The target is the anti-sigma F factor antagonist.

Target sequence: MVNYSLEHKNLYIEFMCSELDHHVANEIREEIDNLLSVNQVKNVVFNFENINFMDSSGIGVIIGRYKKISNEGGRVSVINISSRVKKIFDLSGLNKIIGIYDTYEEALSSL

Starting minibinder sequence: SSRVSKAEALRLGLRAGGLAPGPSEDVEEAVEFFAAQPLFRMAKFLRVLVDQAPDRVDPERVRAFRRILDDFERTGDADEFARRARELAA

Co-folded model of the target and the binder:
Amino acid sequence: MVNYSLEHKNLYIEFMCSELDHHVANEIREEIDNLLSVNQVKNVVFNFENINFMDSSGIGVIIGRYKKISNEGGRVSVINISSRVKKIFDLSGLNKIIGIYDTYEEALSSL
Amino acid sequence: SSRVSKAEALRLGLRAGGLAPGPSEDVEEAVEFFAAQPLFRMAKFLRVLVDQAPDRVDPERVRAFRRILDDFERTGDADEFARRARELAA
């Protein structure tokens, strides 16, 4: 359910679903956790290009990966976020801990 | 003293608003994170979720939950919020 690439311990993840919700949360969490377990990852950049909605399960997947990465001194960022999903980040305060950028290059330069 | 933890109030709110499918590892991750936040952040979390609730969620339930949430945002009374959320979820 995700496409990914890894470069210099920066894991880029593109969600291939349109809704990051309870229907997909378990599978996506397992895919990401497997990538984290078999690679040396410092930072994660999530591409939200395809995502137009999140529920509490989807938010939990993001927060859980933030905690894992942050506990080891890394950062989590999001790119290509829609205005609808950005409201979730801004109003809930997630934007204070997860950087929101327009492009992958901007996300990397903030590291 | 408050009778209910912030985490339990948040779980009740998610159920009452139709905002969670049920317990899961991922739902608990969100609950734990927001329960460690100031009370207004928990309220904002619930507000943004209910405002974006898909059409398939019962609109009368959404309206009733919005009223409960409006009162919670005004008073900060987590015990009263939890009581009303529990009644709505019943």
């Amino acid at each position: 359910m995700v496409n990914y690439s890894l470069e210099h311990k920066n894991l880029y993840i593109e969600f291939m679903c349109s809704e990051l919700d309870h229907h997909v949360a378990n599978e996506i969490r397992e895919e990401i956790d497997n990538l984290l377990s078999v690679n040396q990852v410092k930072n994660v950049v999530f591409n939200f290009e395809n995502i137009n909605f999140m529920d509490s399960s989807g938010i939990g997947v993001i927060i859980g990966r933030y905690k894992k990465i942050s506990n080891e001194g890394g950062r989590v960022s999001v790119i290509n976020i829609s205005s609808r999903v950005k409201k979730i980040f801004d109003l809930s305060g997630l934007n204070k801990i997860i950087g929101i950028y327009d492009t992958y290059e901007e996300a990397l330069s903030s590291l | 003293s408050s009778r209910v933890s912030k985490a339990e109030a948040l779980r009740l709110g998610l159920r009452a608003g139709g905002l969670a499918p049920g317990p899961s590892e991922d739902v608990e991750e969100a609950v734990e994170f927001f329960a460690a936040q100031p009370l207004f952040r928990m309220a904002k979390f619930l507000r943004v979720l209910v405002d974006q609730a898909p059409d398939r969620v019962d609109p009368e339930r959404v309206r009733a939950f919005r009223r409960i949430l409006d009162d919670f945002e005004r008073t900060g009374d987590a015990d009263e919020f939890a009581r009303r959320a529990r009644e709505l979820a019943a």

All structures and effects on binding described here are inferred by computation, not observed in experiments.

Round 1 makes two substitutions in the binder, Glu25Leu in helix 2 and Phe45Met in helix 3. What they are predicted to do to binding is weaken it. Leucine cannot keep the salt bridge from Glu25 to target Arg29, and Met45 only grazes target Ser92, whereas the phenyl ring rested against target Ile59. Either loss could matter, and the starting design is kept.

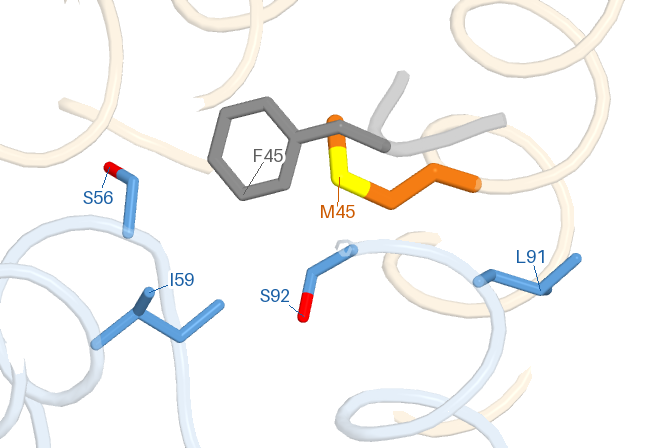
Phe45Met near target Ser56, Ile59, Leu91 and Ser92, with the old side chain in gray, the new one in orange and target residues in blue. The close-ups each come from a single predicted structure, whose polar contacts are dashed; some don't hold up in repeat predictions, and the text doesn't count them.

Round 2 tries Asp26Ile and Glu29Leu, both in helix 2. In silico, the pair should lower affinity sharply. Ile26 lies against a broader patch of the target than aspartate did, but the salt bridges from Asp26 to target Arg29 and from Glu29 to target Lys67 both disappear. Hydrophobic side chains seem a poor exchange for two acids beside these basic residues.

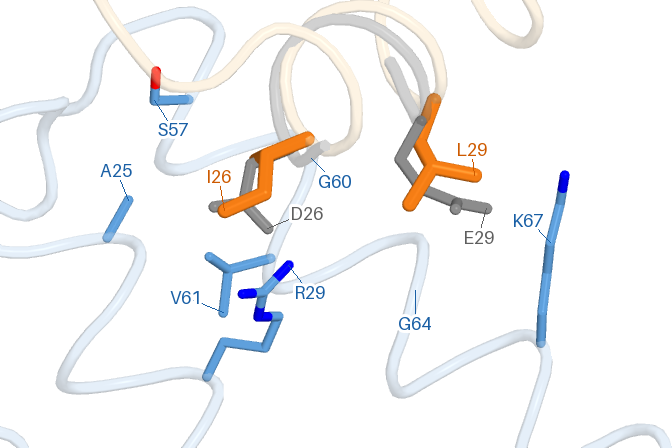
Asp26Ile and Glu29Leu, with target Arg29, Ser57, Gly60, Val61 and Lys67.

Round 3 pairs Asp26Glu with Ala30Glu in helix 2, and predicted affinity is far down. The variant cannot be placed reliably on the target, so its contacts are unknown. Binder Ala30 normally sits just within reach of target Ser56, Ile59, Gly60 and Ile63, which suggests that a long, charged side chain would be hard to bury there.

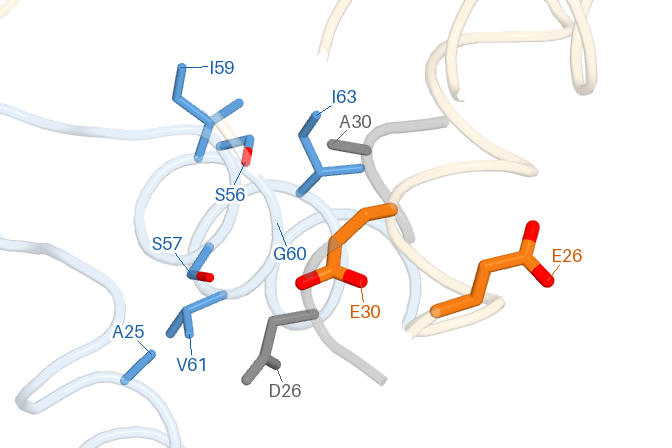
Asp26Glu and Ala30Glu laid onto the earlier design's pose, with target Ser56, Ser57, Ile59, Gly60 and Ile63.

Round 4 introduces Asp26Ala in helix 2 and Lys44Arg in helix 3. With these, the binder is predicted to rank above the starting design. Ala26 touches only target Ser57, giving up the salt bridge to target Arg29, but binder Glu29 turns from target Lys67 to pair with Arg29 and Arg65. Arg44 rests against target Leu91, which lysine hardly reached, and binder Phe34 gains target Leu94. Either substitution could be responsible, and both are carried forward in the best design so far.

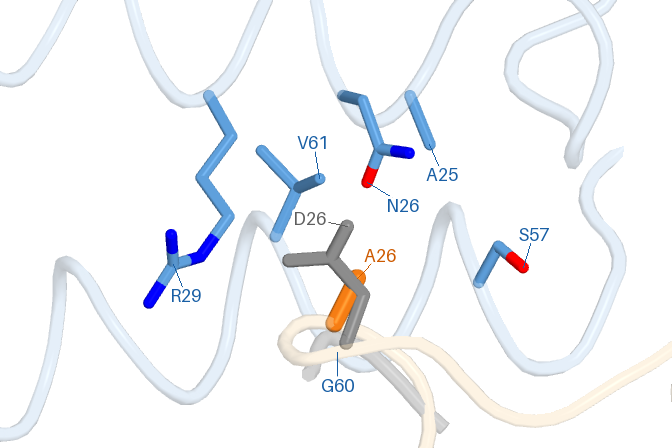
Asp26Ala, with target Arg29, Ser57, Gly60 and Val61.

In round 5, Phe45Leu and Arg56Met are expected to make a much looser binder than the best design so far. Arg56, in the binder loop after helix 3, forms a salt bridge with target Glu19 and leans on target Phe53, while the uncharged methionine finds no lasting partner. Leu45 meets target Ser92 instead of Ile59, a shift resembling that of Met45 in round 1.

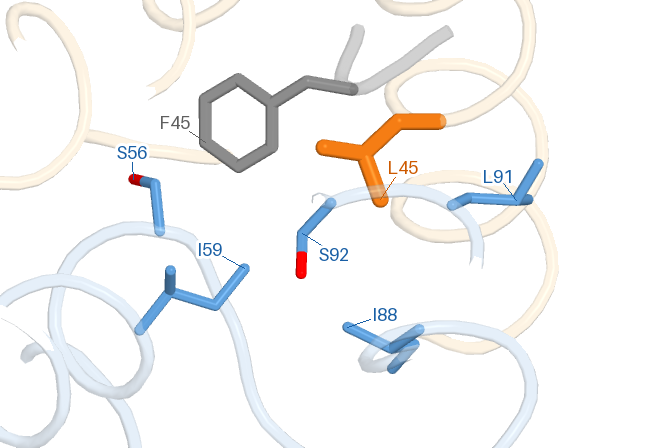
Phe45Leu, with target Ser56, Ile59, Ile88, Leu91 and Ser92.

Round 6 brings in two aromatic residues, Ala30Tyr and Arg56Trp. Their modelled effect on binding is to weaken it greatly. Tyr30 reaches target Ser56 and Ile59, and Trp56 leaves target Glu19 and Phe53 for His22 and His23. The backbone hydrogen bond of binder Leu19 also moves from target Ser56 to His22, so the added bulk may be shifting how the binder sits.

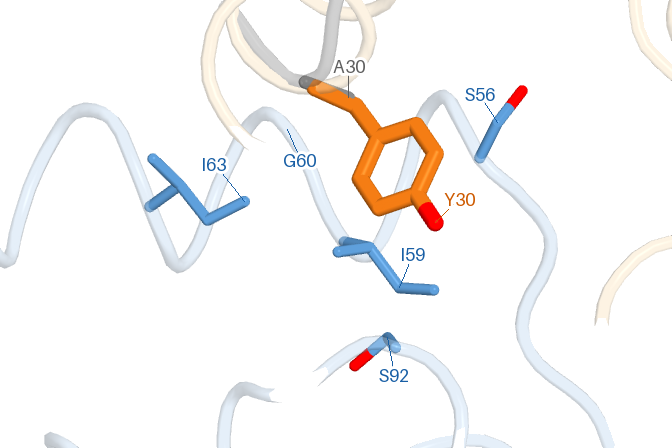
Ala30Tyr, with target Ser56, Ile59, Gly60 and Ile63.

Round 7 combines Leu49Ala in helix 3 with Arg56Phe. By computation, this should reduce affinity a great deal. Leu49 covers target Asp55 and Ser56, which alanine appears too short to reach, and Phe56 holds neither of arginine's partners. Binder Glu32 also loses its salt bridge to target Lys67, leaving several possible causes.

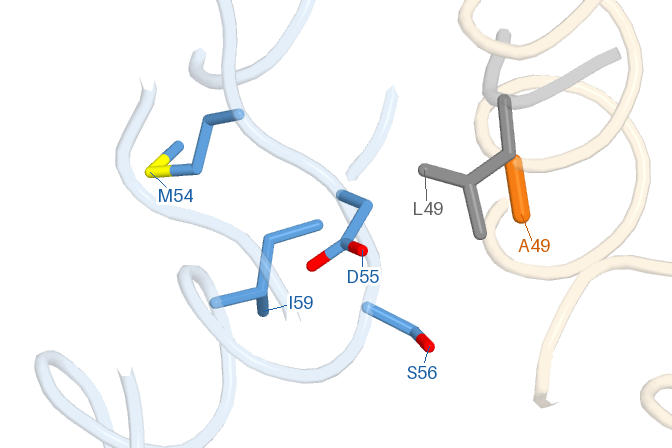
Leu49Ala, with target Met54, Asp55, Ser56 and Ile59.

Round 8 tests Phe45Tyr and Gln52Tyr in helix 3, and computed affinity goes down. Tyr45 still meets target Ile59. Tyr52 lies along target Lys87, Ile88 and Leu91, but of the hydrogen bonds between Gln52 and target Arg84, only the one from the binder backbone survives. The cost may come from those lost bonds or from placing the hydroxyl of Tyr45 in nonpolar surroundings.

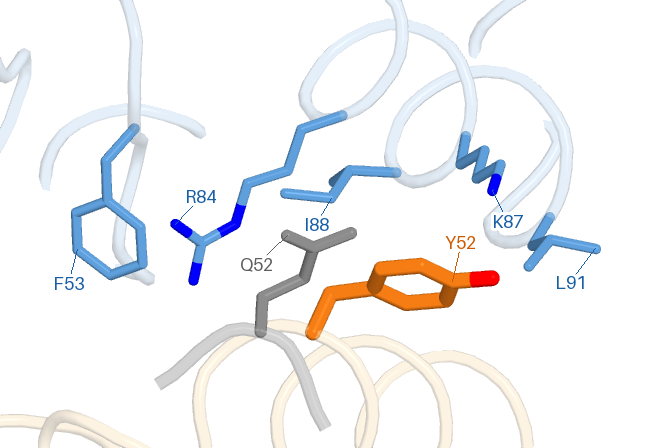
Gln52Tyr, with target Phe53, Arg84, Lys87, Ile88 and Leu91.

Round 9 makes Glu32Lys in helix 2 together with Arg56Phe. With these, the binder is expected to rank below the best design so far. Neither new residue keeps a stable contact, so the salt bridges to target Lys67 and Glu19 are gone. The drop is smaller than in round 7, which shares Arg56Phe, suggesting that shortening Leu49 costs more than reversing the charge of Glu32.

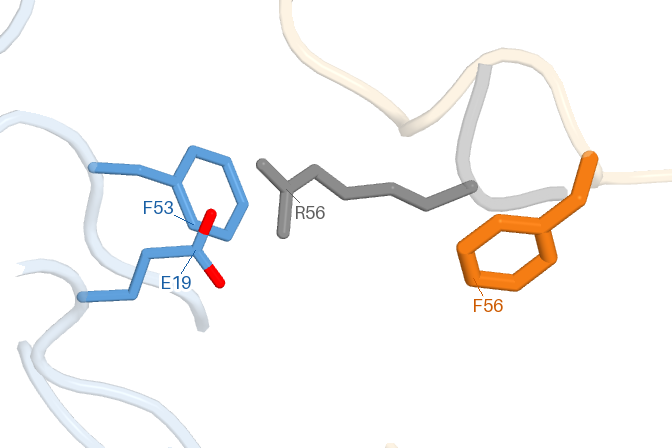
Arg56Phe, with target Glu19 and Phe53.

In round 10, Pro21Lys, in the loop before helix 2, and Leu49Phe are predicted to make the binder much looser. Lys21 stays against target His22, as proline did. Phe49 adds target Met54, Ile59 and Ile88 to leucine's contacts, yet binder Phe33 and Phe34 both come away from target Leu94. The larger ring may gain local contact at the expense of the wider fit, though losing proline's stiffness could also contribute.

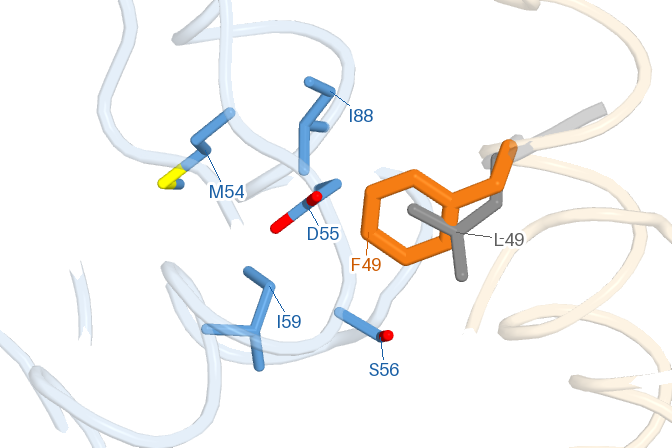
Leu49Phe, with target Met54, Asp55, Ser56, Ile59 and Ile88.

Round 11 joins the loop substitution Leu19Ala to Glu32Met. What they do to predicted binding is weaken it severely. Ala19 keeps the backbone hydrogen bond to target Ser56, but methionine cannot form a salt bridge with target Lys67, and binder Phe33 and Phe34 again lose target Leu94. Leucine may also help shape the binder's own loop, something the interface contacts cannot show.

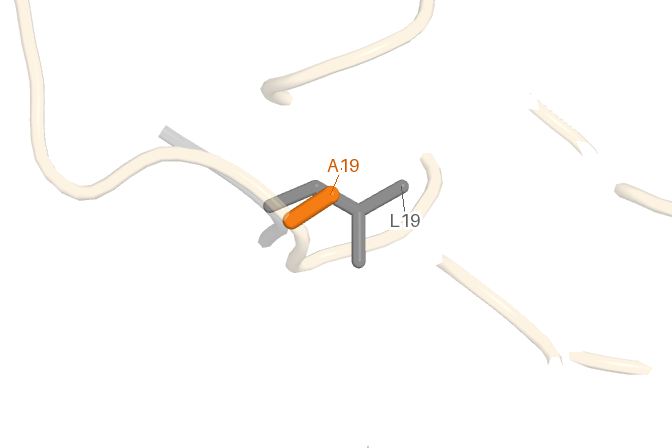
Leu19Ala, with no target residue near enough to be drawn.

Round 12 tries Leu14Glu in helix 1 with Gln52Val. In silico, affinity should fall steeply. Glu14 hydrogen bonds to target Ser56, but it brings a negative charge close to target Asp55, and binder Leu19 loses its own bond to that serine. Val52 fits against target Phe53, Arg84 and Ile88 but has no side-chain amide for hydrogen bonding. Repulsion and lost bonds are both plausible causes.

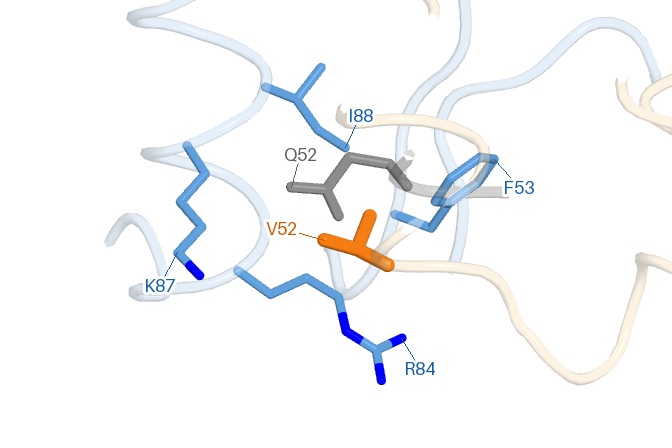
Gln52Val, with target Phe53, Arg84, Lys87 and Ile88.

Round 13 pairs Leu49Met with Gln52Arg, and the affinity prediction comes out lower. Met49 keeps target Asp55 and Ser56 and adds Ile59. Arg52 gives up the hydrogen bonds to target Arg84 and sets a positive charge beside target Lys87. That looks the likelier cause, although the substitutions are not tested separately.

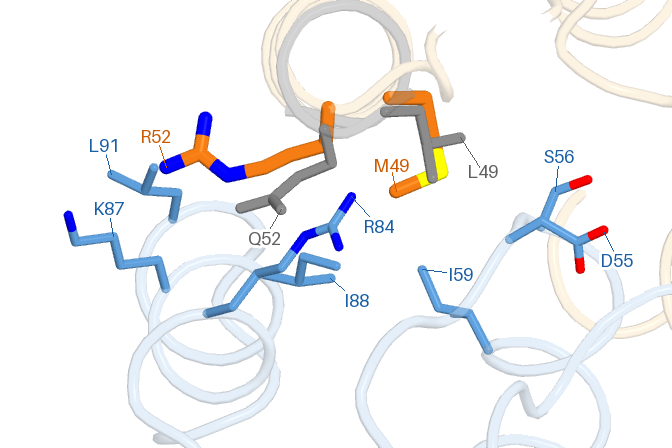
Gln52Arg and Leu49Met, with target Asp55, Ser56, Ile59, Arg84, Lys87 and Ile88.

Round 14 introduces Phe34Leu in helix 2 and Val48Asp in helix 3. With them, the modelled binder ranks far below the best design so far. Leu34 retains target Ser92 but not Ile63 or Leu94. Asp48 gains a salt bridge to target Lys87, but it loses target Ile88 and puts a charge against Leu91. The new ion pair apparently cannot make up for poorer hydrophobic contact at the two sites.

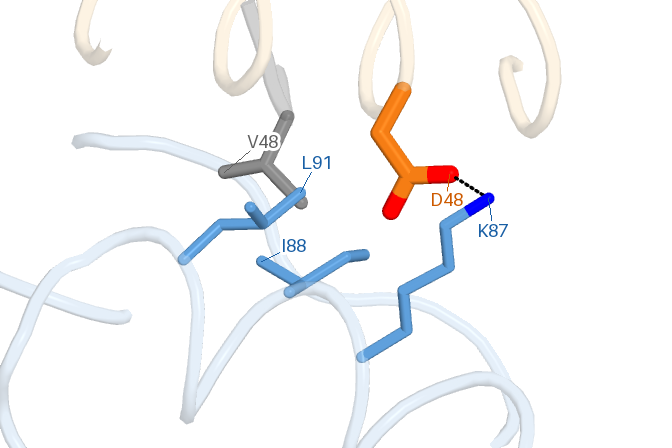
Val48Asp, with target Lys87, Ile88 and Leu91.

In round 15, Pro21Glu and Val48Ala are expected to make a tighter binder than the best design so far. Their own partners do not change: Glu21 meets target His22, and Ala48 meets target Ile88 and Leu91. Elsewhere, binder Leu14 and Phe45 gain target Ser56 and binder Arg41 gains target Gly93, although binder Gln52 loses some hydrogen bonding to target Arg84. The smaller alanine may let helix 3 settle closer, but its effect cannot be separated from that of Glu21. Both substitutions are carried forward.

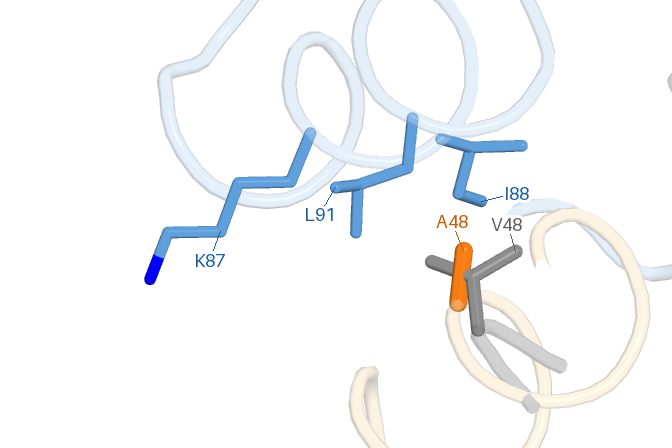
Val48Ala, with target Lys87, Ile88 and Leu91.

Round 16 applies Ala26Thr and Arg56Trp to this updated design. Their computed effect is to weaken binding. Thr26 spreads over target Ala25, Arg29, Ser57, Gly60 and Val61, while Trp56 trades target Glu19 and Phe53 for His22. Binder Phe45 also slips off target Ser56 and Ile88. As in round 2, broader contact at binder position 26 does not appear to offset the accompanying losses.

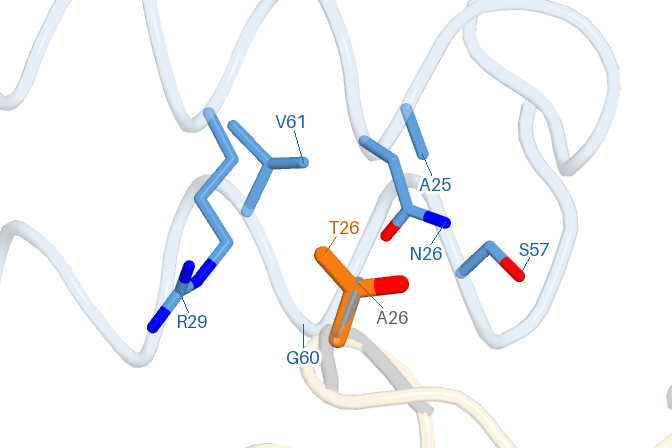
Ala26Thr, with target Ala25, Arg29, Ser57, Gly60 and Val61.

Round 17 combines Glu32Pro with Leu49Phe. By computation, these should lower affinity substantially. Pro32 only brushes target Lys67, where glutamate made a salt bridge, and proline tends to disrupt a helix. Phe49 has the same target partners as leucine, Asp55, Ser56 and Ile88, but binder Phe45 loses the latter two, perhaps crowded out by the new ring.

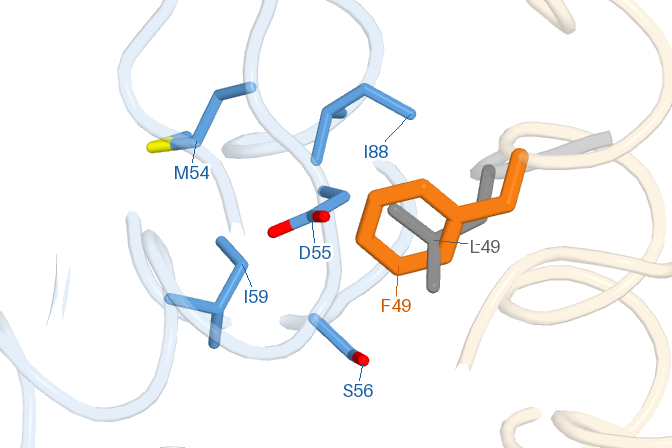
Leu49Phe, with target Met54, Asp55, Ser56, Ile59 and Ile88.

The best design overall is the one from round 15, carrying Pro21Glu, Asp26Ala, Lys44Arg and Val48Ala. It is predicted to bind far better than the starting design, and its interface is modelled with confidence.

Final sequence: SSRVSKAEALRLGLRAGGLAEGPSEAVEEAVEFFAAQPLFRMARFLRALVDQAPDRVDPERVRAFRRILDDFERTGDADEFARRARELAA

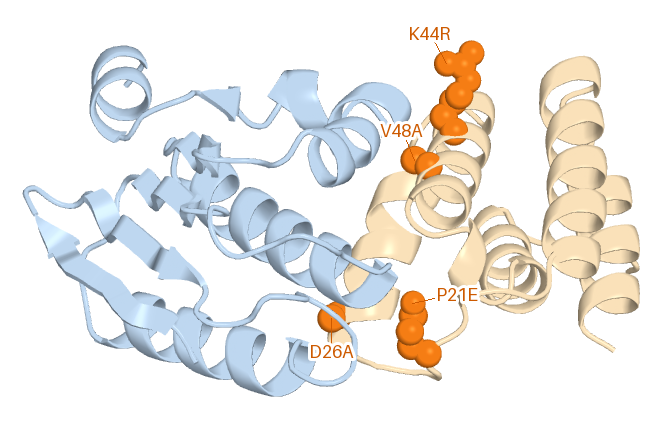
The whole final complex, with the target in pale blue, the binder in pale orange and side chains that differ from the start as orange spheres.

The predictions favor a binder that covers the target's hydrophobic surface with helices 2 and 3, though every substitution comes paired with another, so preferences at single positions are inferences. Binder Phe33 and Phe34 together cover target Ile63, Ser92, Leu94 and Ile97, while binder Phe45 and Leu49 cover target Asp55, Ser56, Ile59 and Ile88. Phenylalanine is favored at positions 34 and 45, and leucine at 49, where smaller, larger and more flexible replacements all appear in designs with weaker predicted binding. Alanine suits binder positions 26, 30 and 48, where the helices seem to approach the target closely.

Around this core, the predictions favor matched polar side chains: glutamate at binder positions 25, 29 and 32 for target Arg29, Arg65 and Lys67, glutamine at 52 beside target Arg84, and arginine at 56 for target Glu19 and Phe53. Binder Arg44 against target Leu91 and binder Glu21 against target His22 also belong to the favored design. The changes to avoid are removing the salt bridges of binder Glu32 and Arg56, placing like charges beside target Asp55 or Lys87, putting proline in the middle of helix 2, and adding bulk or charge at the alanine positions, even where doing so brings new contacts.